# Mutating a minibinder against a GCN5 N-acetyltransferase

The target was N-acetyltransferase GCN5 from Paeniclostridium sordellii: MESLFSCFDKFNAGNYIIRHINENDYEDIYSIYGDAEVMKYDIGNLLKSLDEAKNSIETIHRGILNKWFIRWAIIDKYTYEFIGTIAFHHFEFDKHKVQIGYNLKKSYWRRGIMSDVLKLTIDYLQSNSLLETIEASIDDENVASVKLVEKLGFKLSNRENNKLIFTKKLI

The starting minibinder was: GFTKGEKEVLKRNPFAPDLFYEMRKLVKKTKTDKEFKEVIKIFEPFFTKEELDQLEKELREEKQ

Here is the predicted structure of the unmutated complex.
């Protein structure tokens, strides 16, 4: 699992490239995390400025340095557009477990994109880490996300208030 | 729910819940006030002085 925090170039997930977020991504970060519809089920408030987006990238970078959490960019392989993010957080190194999060710009919804990206990203994780368990904490009203993780083989394992905890074992 | 201090940070940082989780995880392991202060110092880059002071107060109350 700690190998996920090491430098790597990038990897292909079908028609998408997965790479680290860098300082030049701040406008795209703002377009995602400043969008009320994208963030509808997230706990935090929306980003209100490009400066807040720059500061949030610093949070991402420092999280990686401390081995606390990761957020990667999803890039369209042909247009090079930054279309979404994949995150790993709540690492439990002793249990080989992590929680996964994801966001996609609204214009890319309902095209099977996140399903394809997540499947191939999970395959990458299985090949390049010692992960045994992936969890997703999903608002119980977020039906689209529930259906997505069920399609990927996650199973409901617990409930905590308004959150459904889905689990996928990787063996 | 989030504490008063956490709600203020959330107004400007959507990734703050992950920071709050890590803060509590590290604070839980501390056994002395010196260790507690060292953990708080790790998080100085993420918060204003005012935010961190409030979070520190809340974390001390939770630890009791």

Nothing was measured in an assay; all structures and effects on binding were predicted by a model.

1. The first mutant, Asp18→Tyr, changed a residue in the binder's second helix that lay against target Phe69 and His89 and hydrogen-bonded to the latter. It was predicted to bind better and became the current lead. Tyrosine kept both neighbours and hydrogen-bonded to target Arg71 instead, while binder Pro14 gained contact with target Tyr33. The ring probably suited this aromatic patch while placing its hydroxyl near the arginine.

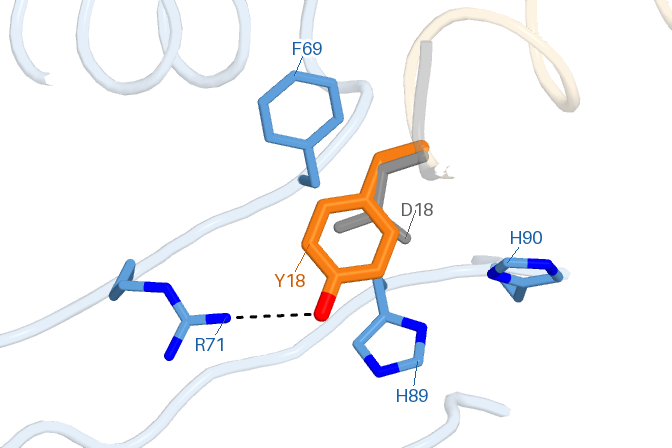
Asp18→Tyr, with the old side chain gray, the new one orange, and target Phe69, Arg71, His89 and His90 blue. Each close-up shows one of several predicted models, with close polar atoms joined by dashes; some don't hold up in repeat predictions, and the text doesn't count them.

2. Leu19→Trp altered the next binder residue, which rested on target Thr59, Trp68 and Phe69. The modelled interaction became far weaker. The binder could not be placed reliably, leaving no contacts to interpret, though the indole may have been too bulky.

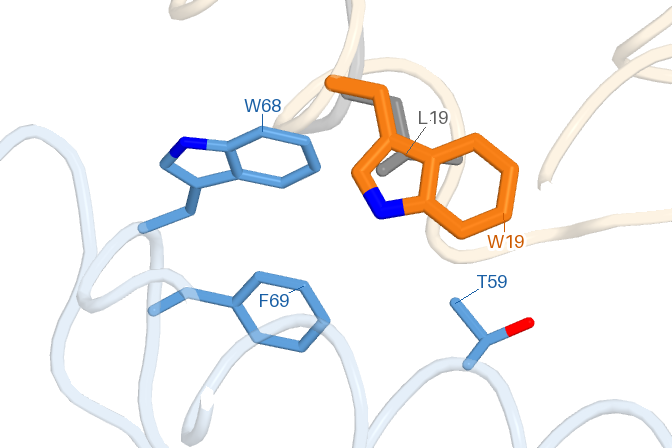
Leu19→Trp beside target Thr59, Trp68 and Phe69.

3. Lys11→Ser, in the first helix, replaced a residue whose backbone hydrogen-bonded to target Lys48. Predicted binding was essentially unchanged, and the lysine stayed. Serine only grazed target Asn45 and Leu46. Binder Tyr18 gained contact with target His90, perhaps offsetting a lost backbone hydrogen bond between binder Leu10 and target Asn45.

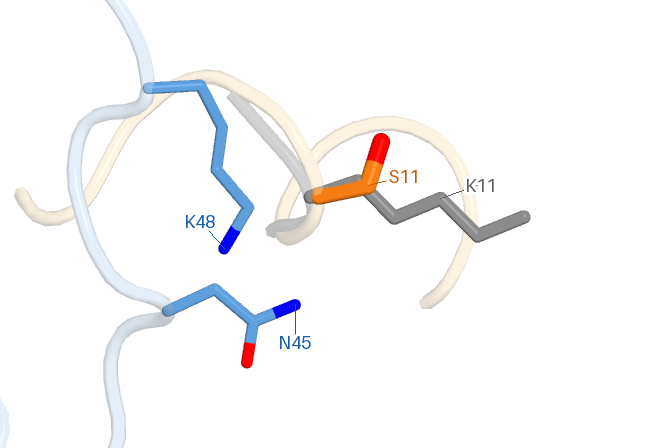
Lys11→Ser near target Asn45 and Lys48.

4. Tyr18→Val exchanged the ring that touched target Phe69 and His89 and bonded to Arg71. This was expected to reduce affinity greatly. Valine kept the aromatic neighbours but could not bond to the arginine. Binder Asn13 and Leu19 also lost target Thr59, and binder Pro14 lost target Tyr33, suggesting a wider disturbance of the fit.

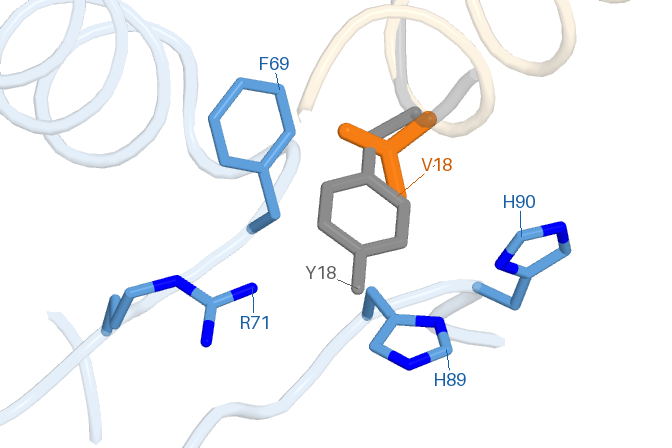
Tyr18→Val with target Phe69, Arg71, His89 and His90.

5. Phe43→Trp enlarged a third-helix side chain that leaned on target Trp68. The mutant was predicted to bind worse. Tryptophan touched the same residue, so the contacts did not explain the difference.

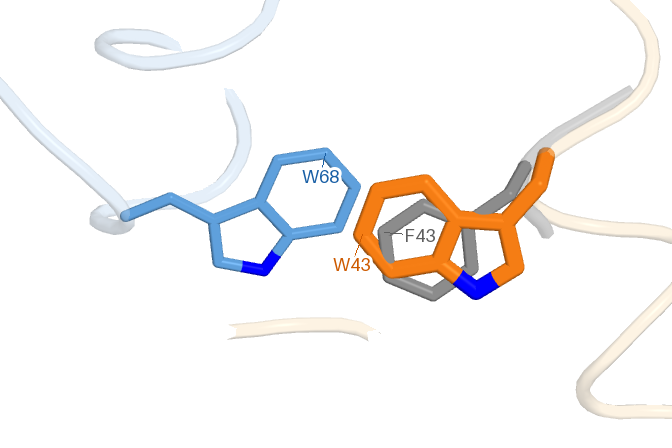
Phe43→Trp next to target Trp68.

6. Leu19→Tyr returned to the leucine seated against target Thr59, Trp68 and Phe69. The modelled interaction weakened sharply. Tyrosine retained those partners and added a hydrogen bond to the Thr59 backbone, but binder Phe46 lost its contact with that threonine. As with tryptophan, crowding was a plausible cause.

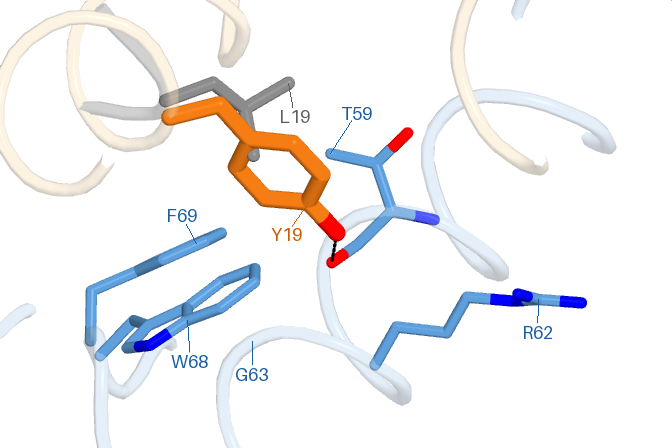
Leu19→Tyr among target Thr59, Arg62, Gly63, Trp68 and Phe69.

7. Phe15→Gln/Leu26→Arg changed two second-helix residues: Phe15 contacted target Tyr33, Ser56, Ile60 and Arg71, while Leu26 just brushed target Trp68. The pair was expected to reduce affinity. Glutamine hydrogen-bonded to target Ser56 and Arg71 and lay against Ser56, Thr59, Ile60 and Phe69; the new arginine settled on Trp68. Binder Leu10 and Lys11 lost their backbone bonds to the target, and binder Leu19 lost target Phe69. These losses may have outweighed the gains, but neither mutation could be blamed alone.

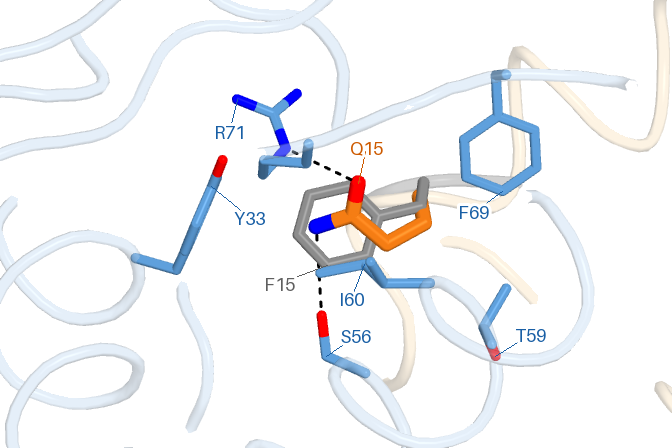
Phe15→Gln with target Tyr33, Ser56, Thr59, Ile60, Phe69 and Arg71.

8. Pro14→Tyr, in the loop before the second helix, replaced a proline touching target Tyr33 and Leu47. The modelled interaction got weaker. Tyrosine kept Tyr33 and traded Leu47 for target Met39, Asp42 and Gly44. Hydrogen bonds to target Asn45 rearranged, and binder Asn13 lost its bond to target Thr59. Proline's rigidity had probably helped shape the loop.

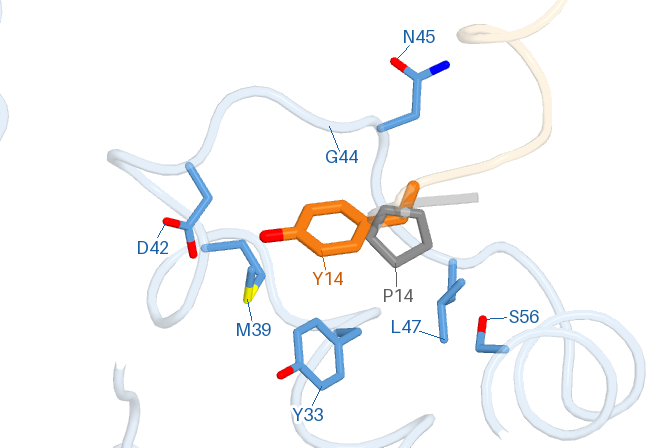
Pro14→Tyr with nearby target residues, including Tyr33, Met39, Asp42, Gly44 and Leu47.

9. Tyr18→His put a smaller ring where tyrosine met target Phe69, His89 and Arg71. It was predicted to bind worse. Histidine preserved the aromatic contacts but not the Arg71 hydrogen bond, and binder Pro14 lost target Tyr33. A ring alone was apparently insufficient.

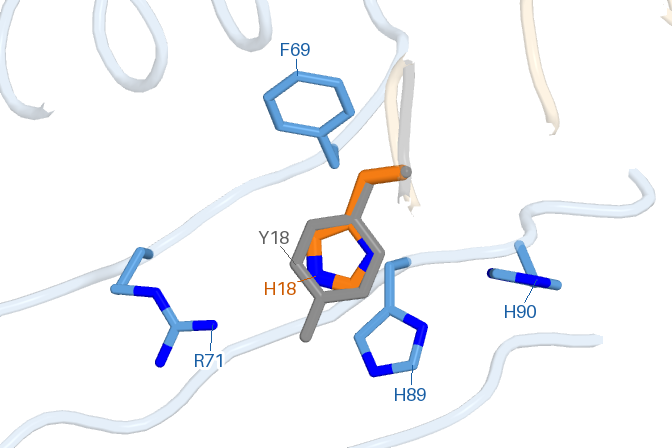
Tyr18→His beside target Phe69, Arg71, His89 and His90.

10. Glu22→Arg reversed the charge of a second-helix residue lying against target Trp68. A large drop in affinity was predicted. No trustworthy bound arrangement emerged, so the effects of charge and size could not be told apart.

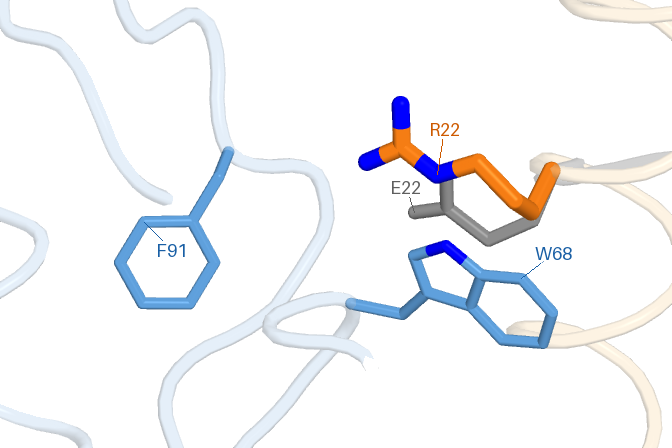
Glu22→Arg near target Trp68 and Phe91.

11. Phe15→Gln/Phe46→Asp replaced the ring contacting target Tyr33, Ser56, Ile60 and Arg71, together with a third-helix ring resting on target Thr59, Arg62 and Trp68. The modelled interaction got stronger, and both mutations joined Tyr18 in the current lead. Gln15 repeated its contacts from mutant 7, including the hydrogen bonds to Ser56 and Arg71. Asp46 formed a salt bridge with target Arg62, which also bonded to the backbone of binder Ile42. Charge pairing plausibly helped, although neither mutation was tried alone.

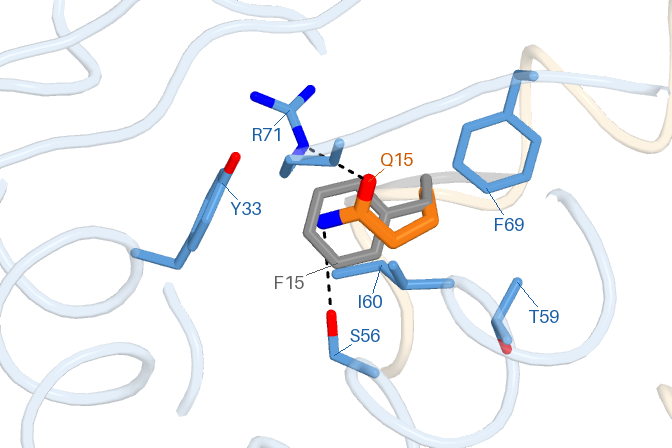
Phe15→Gln amid target Tyr33, Ser56, Thr59, Ile60, Phe69 and Arg71.

12. Leu19→Glu introduced a charge where leucine now touched target Thr59 and Trp68. This mutant was predicted to bind far worse. Glutamate contacted target Phe69 instead, and the bond from binder Ile42 to target Arg62 disappeared. Stripping water from a carboxylate in this largely nonpolar spot was probably costly.

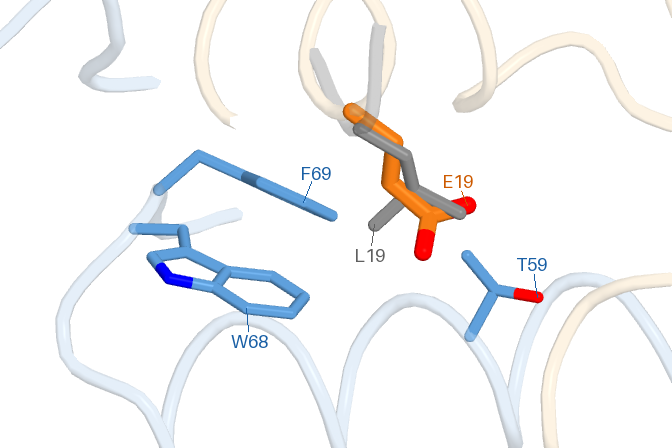
Leu19→Glu with target Thr59, Trp68 and Phe69.

13. Pro45→Tyr changed a third-helix residue that sat against target Arg62. The mutation was expected to reduce affinity. Tyrosine met the same arginine, and the contacts offered no clear reason for the decline.

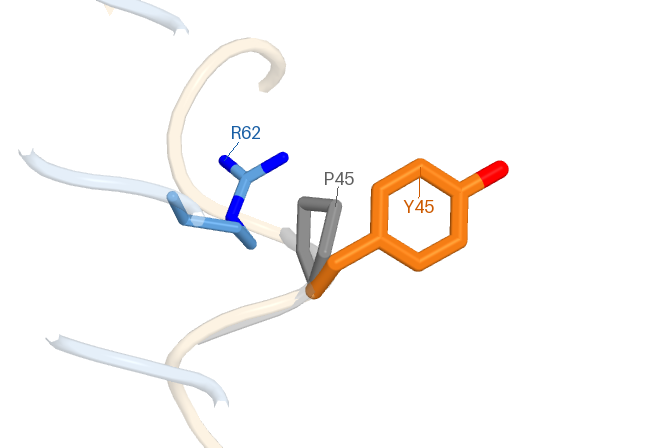
Pro45→Tyr beside target Arg62.

14. Leu10→Met altered a first-helix residue that by then touched target Ile43 and Gly44. It was expected to enhance affinity and was carried into the current lead. Methionine contacted only Ile43, but binder Lys11 regained its backbone bond to target Lys48, and binder Gln15 now also rested against target Arg71. The flexible, unbranched chain may have let its neighbours settle more favorably.

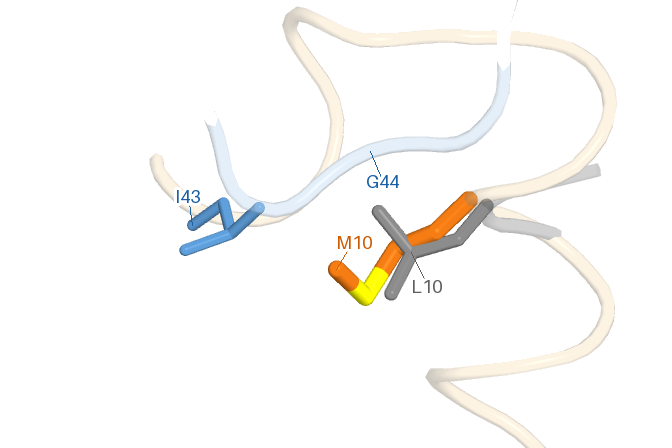
Leu10→Met near target Ile43 and Gly44.

15. Tyr18→Arg placed a positive charge where tyrosine touched target Phe69 and His89 and bonded to Arg71. The modelled interaction became much weaker. Arginine kept the aromatic contacts and hydrogen-bonded to His89, but sat close to Arg71, making repulsion a likely cause. Binder Met10, Lys11 and Gln15 also lost contacts.

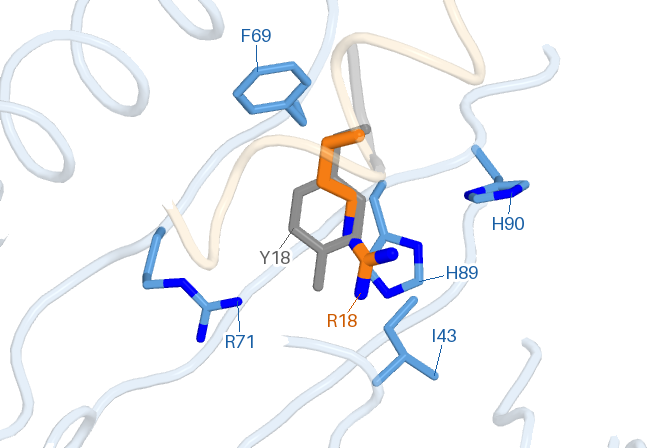
Tyr18→Arg among target Ile43, Phe69, Arg71, His89 and His90.

16. Lys11→Gln/Gln15→Tyr changed the lysine whose backbone bonded to target Lys48, and the glutamine that bonded to target Ser56 and Arg71 while also touching Thr59, Ile60 and Phe69. Predicted affinity stayed about level, so the current lead was retained. Gln11 kept the backbone bond. Tyr15 gave up the hydrogen bonds and Phe69 but reached target Tyr33. Binder Leu19 regained target Phe69, while binder Arg12 lost target Glu52. The gains and losses may have cancelled.

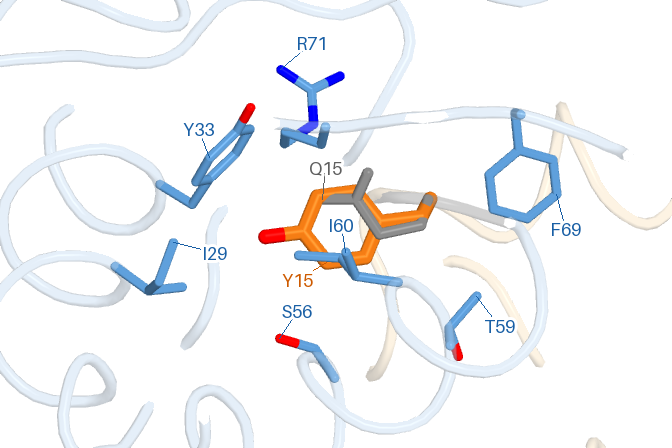
Gln15→Tyr with target Ile29, Tyr33, Ser56, Thr59, Ile60, Phe69 and Arg71.

17. Tyr18→Asp restored the starting residue in place of the tyrosine engaging target Phe69, His89 and Arg71. The mutant was predicted to bind worse. Aspartate touched only Phe69, and although binder Leu19 and Glu22 gained that ring as a partner, binder Phe2, Lys11 and Gln15 lost contacts. Despite its complementary charge, aspartate seemed too short to engage Arg71.

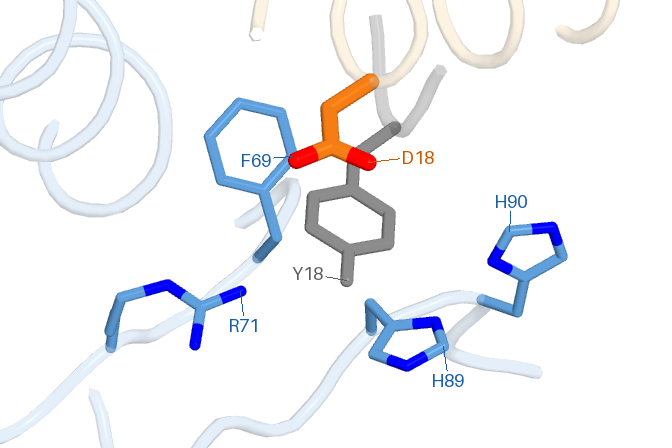
Tyr18→Asp beside target Phe69, Arg71, His89 and His90.

The best design overall was mutant 14, carrying Leu10→Met/Phe15→Gln/Asp18→Tyr/Phe46→Asp. It was predicted to bind far better than the starting minibinder, and its interface was modelled with confidence.

Its sequence was: GFTKGEKEVMKRNPQAPYLFYEMRKLVKKTKTDKEFKEVIKIFEPDFTKEELDQLEKELREEKQ

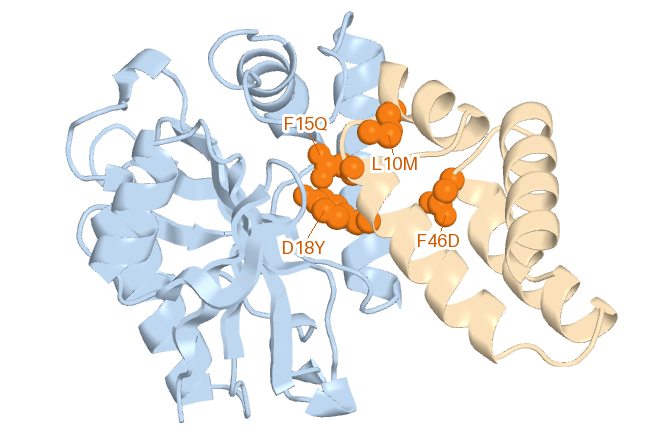
The final complex, with the target pale blue, the binder pale orange and side chains that differ from the start as orange spheres.

For this target, the predictions favored an interface centred on the binder's second helix. Position 18 did best with tyrosine, which lay against target Phe69 and His89 while hydrogen-bonding to Arg71. Position 19 favored leucine, a moderately sized nonpolar residue, against target Thr59 and Trp68. Position 15 accommodated glutamine or an aromatic ring near target Ser56 and Ile60, though it was never varied alone. On the flanks, the predictions favored methionine at 10 against target Ile43 and, in combination with Gln15, aspartate at 46 opposite target Arg62. They argued against shorter or positively charged residues at binder position 18, large rings or an acid at 19, arginine at 22, tryptophan in place of Phe43, and tyrosine in place of Pro14 or Pro45.